# Fitting a minibinder to the charged surface of RhaR

How does a small protein hold on to a surface where charged, polar and greasy groups sit side by side? This site mixes arginines, a lysine and acidic residues with a tyrosine, two valines and a proline. Covering any of them displaces water, and a binder has to offer something suitable in exchange.

The target is the AraC/XylS-type helix-turn-helix domain of RhaR, a transcriptional activator from Pectobacterium carotovorum subsp. carotovorum. All structures here are predicted, and the outcomes are computed from them rather than measured.

Target sequence: DMLMNALRASIAAPFRFEAFCEQHHFSARSLRSRFKEQTGMSVPHYLRQLRLCKAMELLRYDLQTIGDIAALCGFEDSNYFSVVFHQAFGVSPSAYRQR

Starting binder: DEEFGEFGGDSLEEMIEEMKERLRRMAEELDLDPDEIEAIFERLVALVFEEAEGHEDLDEEDQEEFREDLFFIYLATKNRIEARAAAKARARAQ

Computed backbone of the complex, before any changes:
Amino acid sequence: DMLMNALRASIAAPFRFEAFCEQHHFSARSLRSRFKEQTGMSVPHYLRQLRLCKAMELLRYDLQTIGDIAALCGFEDSNYFSVVFHQAFGVSPSAYRQR
Amino acid sequence: DEEFGEFGGDSLEEMIEEMKERLRRMAEELDLDPDEIEAIFERLVALVFEEAEGHEDLDEEDQEEFREDLFFIYLATKNRIEARAAAKARARAQ
């Protein structure tokens, strides 16, 4: 619950799981395990999926460049963004936009 | 040639070192600066692992997720090498 909200708030910004756990007095190992059980994926993978879903939305409705959209979604490297986007959705960001 | 299973290191550290070696060789073969390419790769690795703090305590399934992420970083860097080499080749033709 609290972790999910923190992840959604961190789409465009860095998220540091260990710092989150220290701040809120969680056992990192316990919280990581429960998160994986509830969602089926690790915390970093889940955040990446949130960022990719936001990118899909922006690609449909925003006229900014692919690189600018990647940055808005928290990706510092547009090449990495393109690779993970393609692996997740089967098409490149530019191809997706043209549809 | 770029198959995920071709990186047979027993640990993420061994996998990273093998990827660096391959990326450096590719850069050299295409007359690009291998130190610059390696630095780009290392920065991407650091960004991913910084967000995944504590990956050493992860179970086997979580470790495979990080291996996949590492492979994606390798592909992104390889694509950058190829793009820079192509741009360089076009500039020489002019």

The 94-residue minibinder faces RhaR mainly with helices 3 and 4 and the loop between them. Each round mutates the current lead, meaning the best design so far, and is compared with it. Target residues are always labelled as such; all others belong to the binder.

## Round 1: A83Q

Q: Ala83, on helix 4, has no consistent contact with the target. What does A83Q do?

A: It ranks better and becomes the current lead. Gln83 hydrogen-bonds to target Asn79, probably because its longer side chain brings an amide within reach.

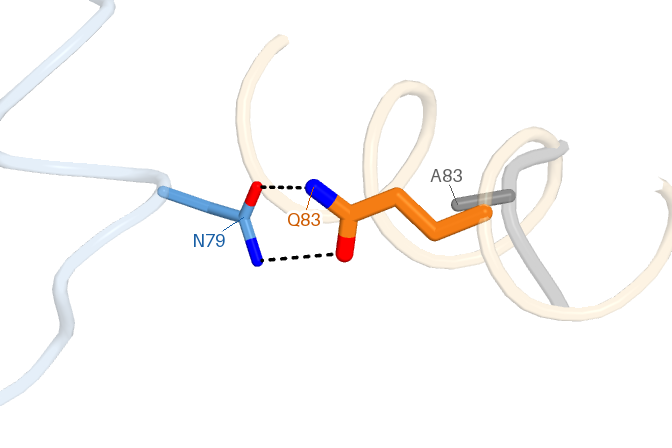
A83Q beside target Asn79, with the old side chain in gray, the new one in orange and target residues in blue. In every panel, a dashed line is a polar contact in that particular model; the text follows the consensus of the predictions, so the two can differ.

## Round 2: I73A and N79M

Q: On helix 4, Ile73 rests against target Tyr80, while the binder's Asn79 grazes target Asn79 and Val83. How do I73A and N79M fare together?

A: They come out ahead in the prediction, and both are kept. Ala73 only brushes target Tyr80, but Met79 settles against target Asn79. Either relieved crowding or better methionine packing could be responsible.

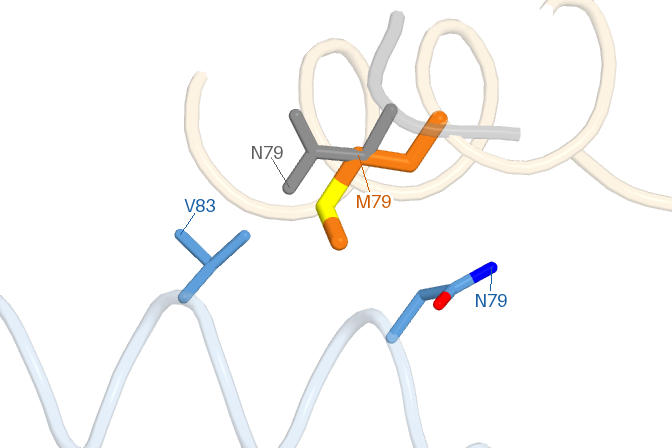
N79M with target Asn79 and Val83.

## Round 3: L44H and M79Q

Q: Leu44, on helix 3, lies against target Asp77, and Met79 against target Asn79. What if L44H and M79Q make both more polar?

A: The variant ranks far worse and is dropped. Both new residues keep those partners, but Val48 loses contact with target Tyr80. This region may prefer nonpolar side chains, though neither mutation is tested alone.

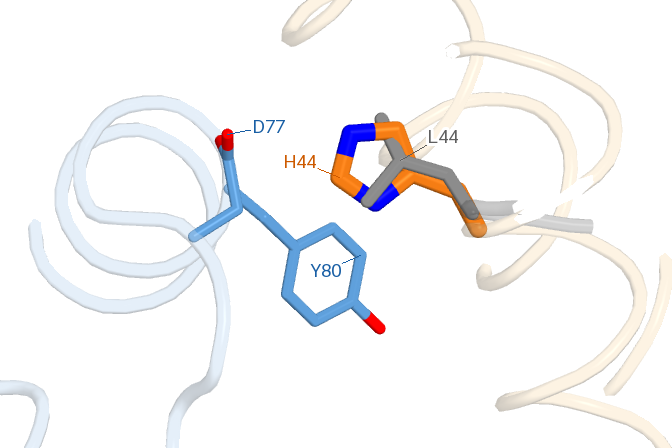
L44H with target Asp77 and Tyr80.

## Round 4: E51Y

Q: Glu51, on helix 3, just reaches target Pro44 and Arg51. Does E51Y make a difference?

A: It ranks about the same, so Glu51 stays. Tyr51 merely skims target Pro44, suggesting that the ring finds little to cover.

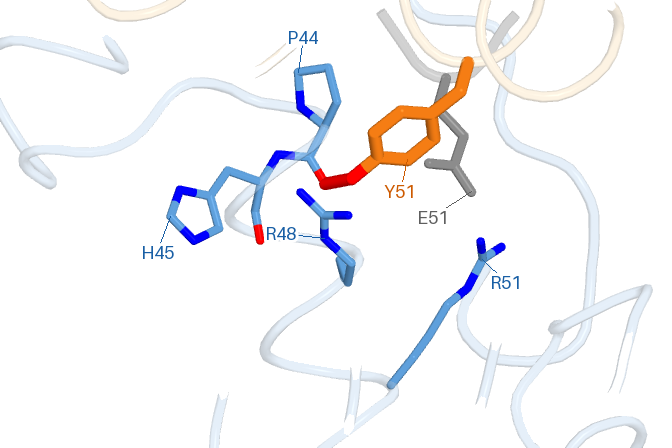
E51Y with target Pro44, His45, Arg48 and Arg51.

## Round 5: D69M and F72L

Q: On helix 4, Asp69 hydrogen-bonds to target His45 and forms a salt bridge with target Arg48. Phe72 covers target Tyr80, Val83, Val84 and Gln87. What follows from D69M and F72L?

A: The pair is expected to enhance affinity and is carried forward. Met69 lies against target Arg48, Tyr80 and Val84, while Leu72 retains target Val84 and Gln87. In the loop, Asp57 and Asp59 gain salt bridges to target Arg32 and Lys36, respectively. Nonpolar packing may be worth more here than the old ion pair, but the credit cannot be divided.

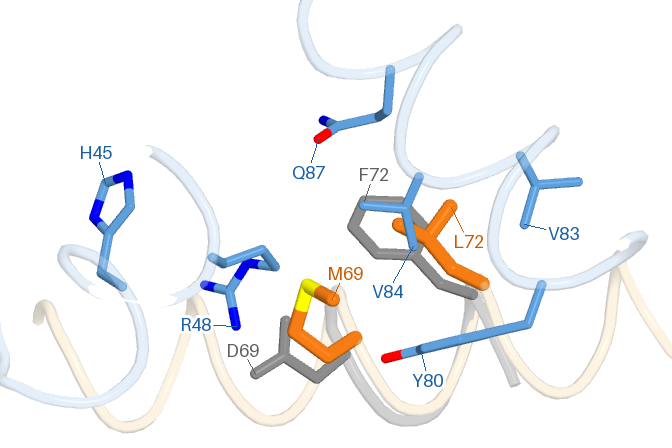
D69M and F72L with target His45, Arg48, Tyr80, Val83, Val84 and Gln87.

## Round 6: D59I and R80Y

Q: Asp59 in the loop pairs with target Lys36, and Arg80 on helix 4 with target Asp77. What happens with D59I and R80Y?

A: The design scores far below the current lead and is set aside. Ile59 has no stable partner, and the binder's new Tyr80 hardly reaches target Asn79. Losing both salt bridges, plus the one from Arg43 to target Glu76, is the likely cost.

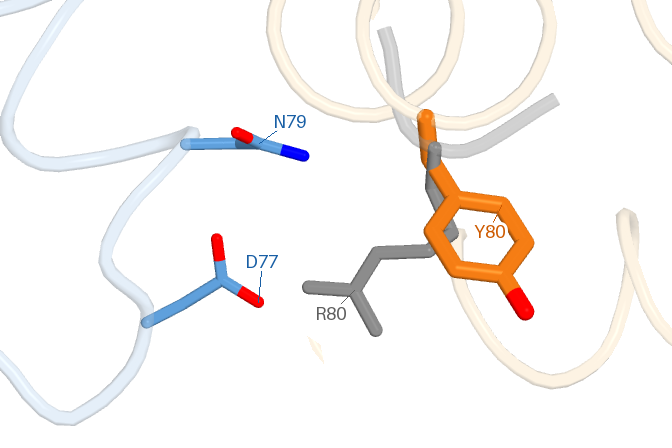
R80Y with target Asp77 and Asn79.

## Round 7: A52W

Q: Ala52, at the end of helix 3, makes glancing contact with target Pro44. How does the much bulkier A52W compare?

A: It scores above the current lead and replaces it. Trp52 packs against target Pro44. Aromatic faces often sit well on proline rings, which plausibly explains the gain.

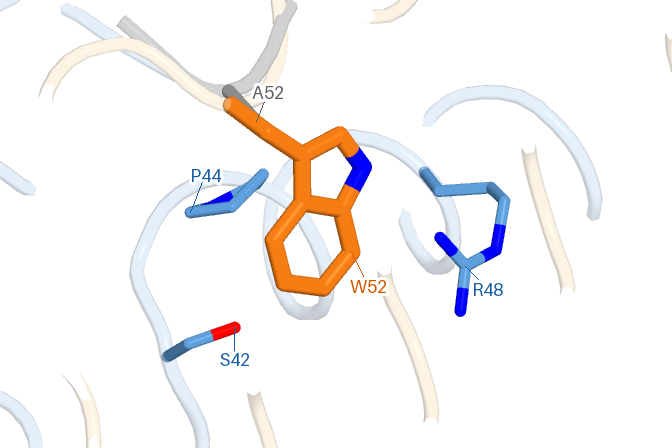
A52W with target Ser42, Pro44 and Arg48.

## Round 8: L44F

Q: Leu44 now touches target Asp77 and Tyr80. What is the effect of L44F?

A: It comes out far behind in the prediction, and leucine stays. Phe44 keeps both partners, but Arg43 and Leu47 lose target Glu76, and Glu50 loses its salt bridge to target Arg16. Despite new contacts elsewhere, the larger ring seems to unseat this part of helix 3.

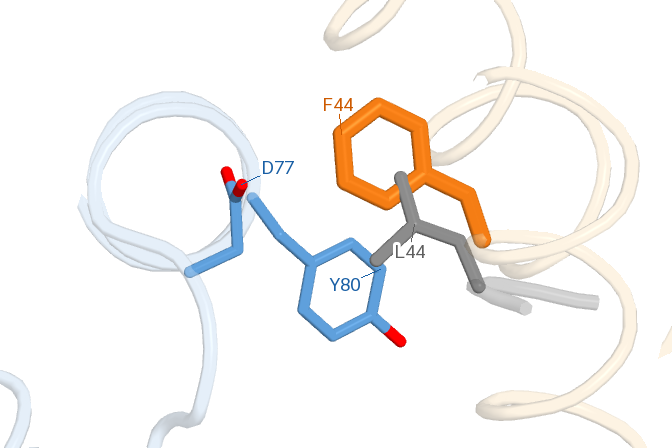
L44F with target Asp77 and Tyr80.

## Round 9: L72D and Q83Y

Q: Leu72 sits against target Val84 and Gln87, and Gln83 hydrogen-bonds to target Asn79. Where do L72D and Q83Y leave the design?

A: It ranks far worse, and neither is kept. Asp72 forms a salt bridge with target Arg48 and contacts target Tyr80 and Val83, while Tyr83 finds no lasting partner. Placing a charge against nonpolar groups may be costly, on top of the lost hydrogen bond.

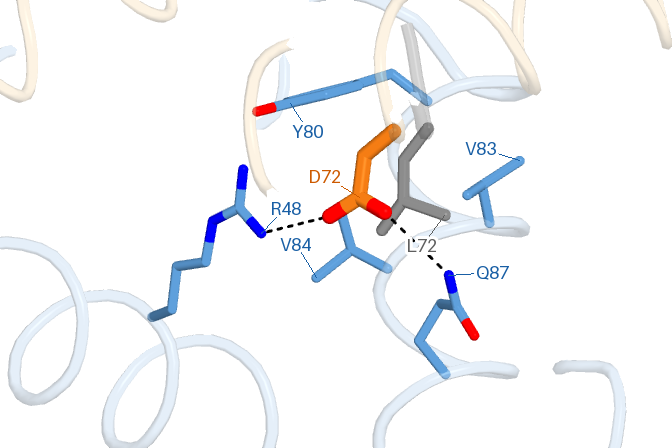
L72D with target Arg48, Tyr80, Val83, Val84 and Gln87.

## Round 10: L47R and M69E

Q: Leu47, on helix 3, leans on target Glu76, and Met69 on target Arg48 and Val84. What do the charges of L47R and M69E bring?

A: They are expected to reduce affinity and are not adopted. Arg47 pairs with target Glu76 and Glu69 with target Arg48, but Arg43 and Glu65 lose their bridges to those same partners. The new pairs appear only to replace existing ones, and Arg47 also sits near the like charge of target Arg51.

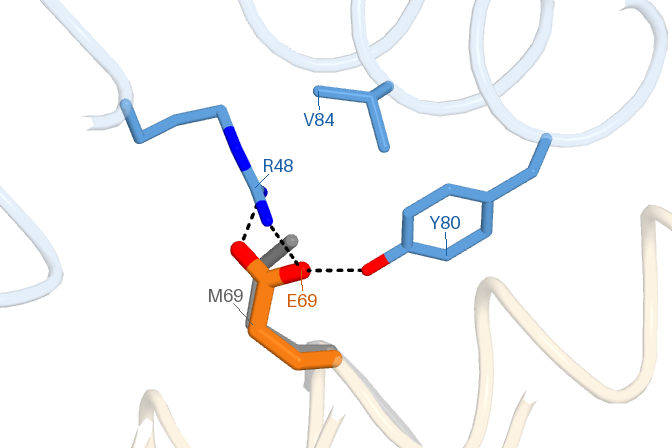
M69E with target Arg48, Tyr80 and Val84.

## Round 11: E51W

Q: Glu51 lightly brushes target Pro44 and Tyr80. How does E51W fare?

A: It scores below the current lead, which stands. Trp51 packs against target Tyr80, but Val48 loses that contact and Met69 loses target Val84. The indole may displace more useful packing than it adds.

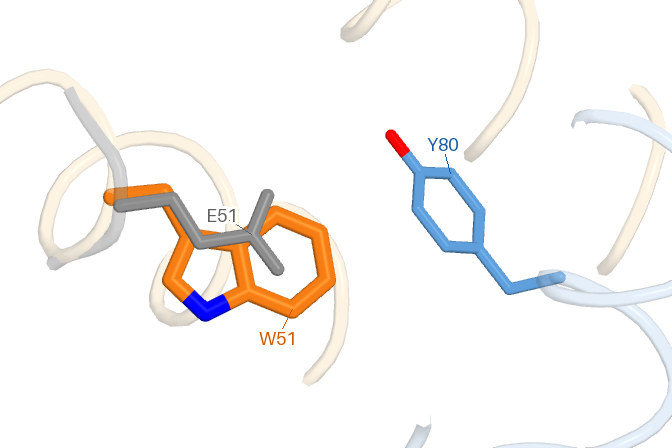
E51W with target Tyr80.

## Round 12: Q83F

Q: Gln83 offers its amide to target Asn79. What does Q83F do on its own?

A: It ranks worse, so glutamine remains. Phe83 makes no persistent contact and its side chain cannot replace the hydrogen bond, supporting the idea that this bond matters.

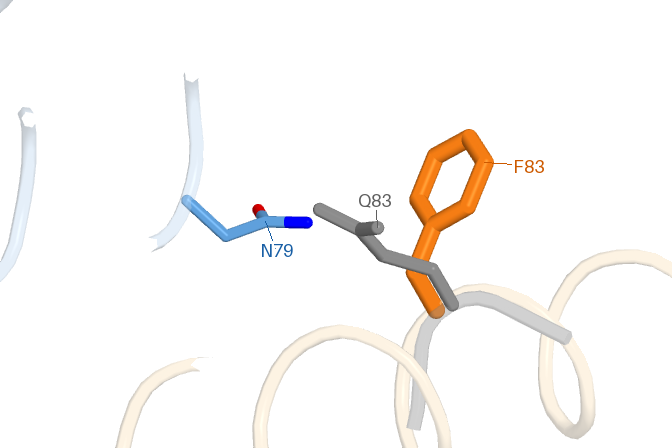
Q83F with target Asn79.

## Round 13: A76S and M79S

Q: Ala76, on helix 4, nestles against target Asn79 and Tyr80, and Met79 also touches that asparagine. What comes of A76S and M79S?

A: The pair comes out behind in the prediction and is dropped. Ser76 hydrogen-bonds to the backbone of target Tyr80, but Ser79 scarcely reaches target Asn79, and Val48 parts from target Tyr80. The new bond probably fails to repay the lost packing.

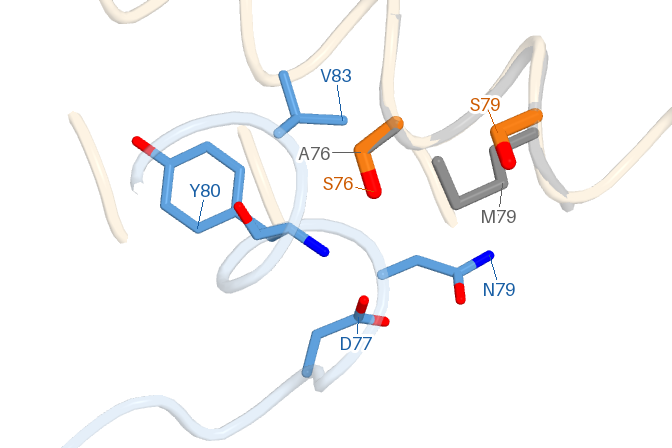
A76S and M79S with target Asp77, Asn79, Tyr80 and Val83.

## Round 14: E61D and L72F

Q: Glu61, on helix 4, grazes target Lys36, while Leu72 contacts target Val84 and Gln87. How does E61D rank alongside L72F, a return to the starting residue?

A: The result is about level, leaving the current lead in place. Asp61 has no regular partner, and Phe72 covers target Tyr80, Val83 and Gln87. Position 72 appears to accept either hydrophobic residue.

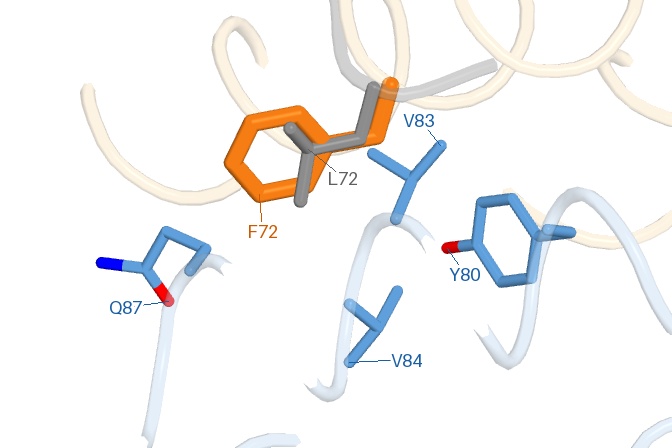
L72F with target Tyr80, Val83, Val84 and Gln87.

## Round 15: L44F and A76V

Q: Leu44 touches target Asp77, Ala76 touches target Asn79, and both meet target Tyr80. What if L44F and A76V enlarge them together?

A: The variant scores far below the current lead and is discarded. The prediction cannot place the binder reliably, so there are no contacts to interpret. L44F alone already ranks far worse, leaving the effect of valine unknown.

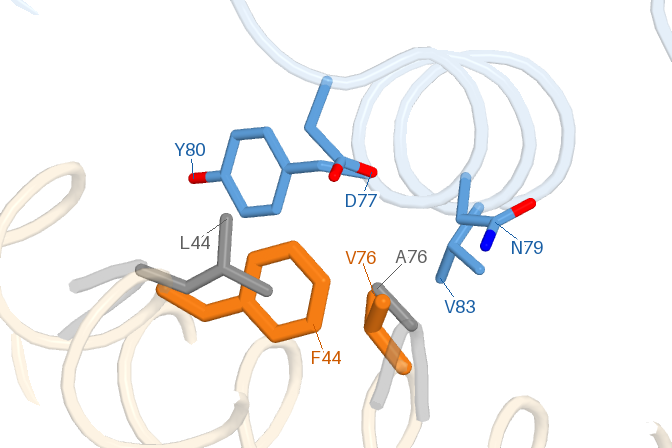
L44F and A76V with target Asp77, Asn79, Tyr80 and Val83.

## Round 16: D62R

Q: Asp62, early in helix 4, forms a salt bridge with target Lys36 and touches target Ser42. What does the charge reversal D62R do?

A: It is expected to reduce affinity sharply, and aspartate stays. Arg62 gives up the bridge and lies near target Arg32, while Asp57 loses its pairing with target Arg29. Repulsion from this basic patch is the likely cause.

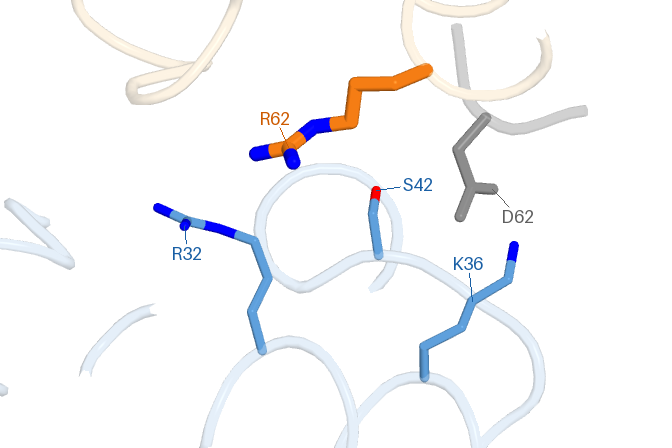
D62R with target Arg32, Lys36 and Ser42.

## Round 17: L47F and L72S

Q: Leu47 rests on target Glu76, and Leu72 on target Val84 and Gln87. How do L47F and L72S compare?

A: They roughly tie with the current lead and are not kept. Phe47 reaches target Glu76 and Tyr80, while Ser72 touches that tyrosine and hydrogen-bonds to target Gln87. Both positions may be tolerant, or a gain at one may mask a loss at the other.

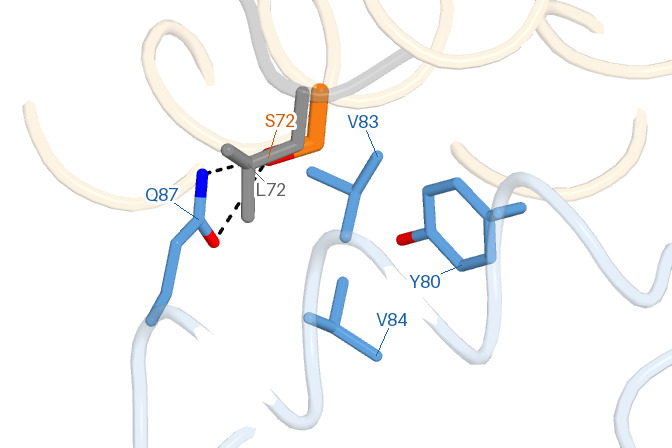
L72S with target Tyr80, Val83, Val84 and Gln87.

## Round 18: E50D and A73G

Q: Glu50, on helix 3, pairs with target Arg16, and Ala73 skims target Tyr80. What happens when E50D and A73G shorten both?

A: The ranking hardly moves, and the current lead stands. Asp50 keeps the salt bridge and Gly73 remains at the fringe of target Tyr80. Charge may matter more than length at position 50.

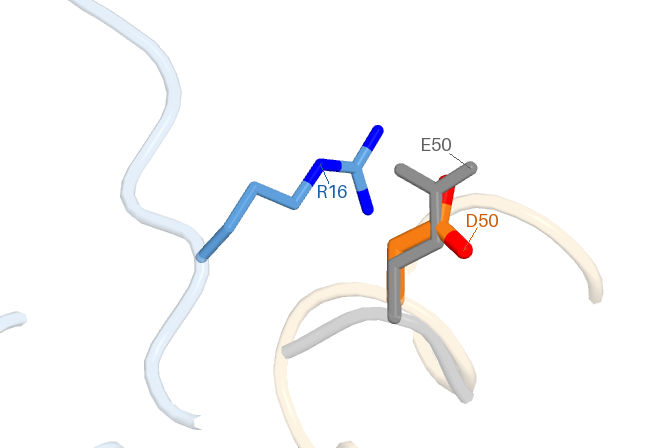
E50D with target Arg16.

## Round 19: E50N and Q83Y

Q: Glu50 bridges to target Arg16, and Gln83 hydrogen-bonds to target Asn79. What is the outcome of E50N with Q83Y?

A: The pair ranks worse and is set aside. Neutral Asn50 only grazes target Arg16, and Tyr83 has no consistent contact. Either lost polar interaction could account for the decline.

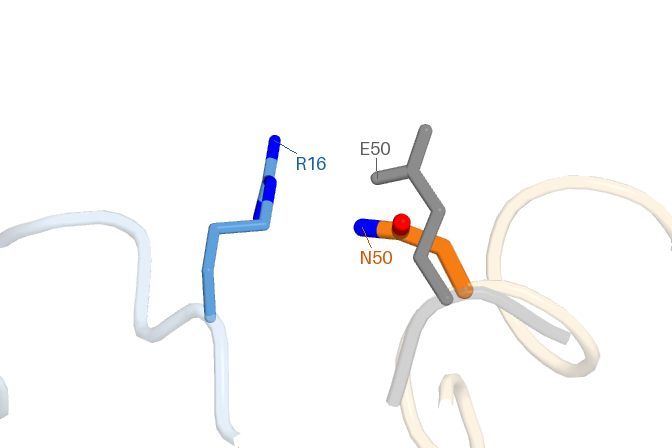
E50N with target Arg16.

## What RhaR wants from a binder

The best design overall comes from round 7 and carries A52W, D69M, F72L, I73A, N79M and A83Q. It ranks far better than the start, and its interface is predicted with confidence.

Final binder: DEEFGEFGGDSLEEMIEEMKERLRRMAEELDLDPDEIEAIFERLVALVFEEWEGHEDLDEEDQEEFREMLFLAYLATKMRIEQRAAAKARARAQ

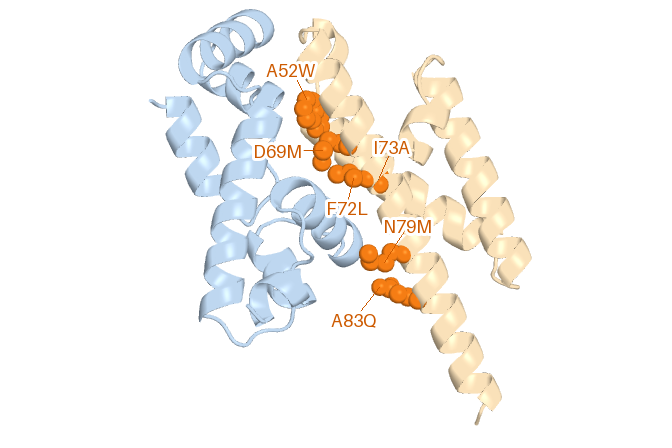
The final complex, with the target in pale blue, the binder in pale orange and side chains that differ from the start as orange spheres.

The predictions favor well-fitted nonpolar packing at the center. Leu44, Val48 and Ala76 surround target Tyr80, Trp52 covers target Pro44, and Met69 lies against target Arg48 and Val84. Target Asn79 takes packing from Met79 and a hydrogen bond from Gln83. Tryptophan at 52 and glutamine at 83 each have support from a single mutation, whereas the methionines are only tested alongside other changes.

Around that center, the predictions favor complementary charges. Arg43 and Arg80 meet target Glu76 and Asp77, while acids at 50, 57, 59, 62 and 65 face target Arg16, Arg29, Lys36 and Arg48. Position 72 looks more permissive, with leucine, phenylalanine and serine all appearing in similarly ranked designs.

The clearest things to avoid are phenylalanine at 44, arginine at 62, tryptophan at 51 and an aromatic ring in place of Gln83. Paired mutations also argue against aspartate at 72, against removing the outer salt bridges, and against new charges that compete for a partner the binder already has.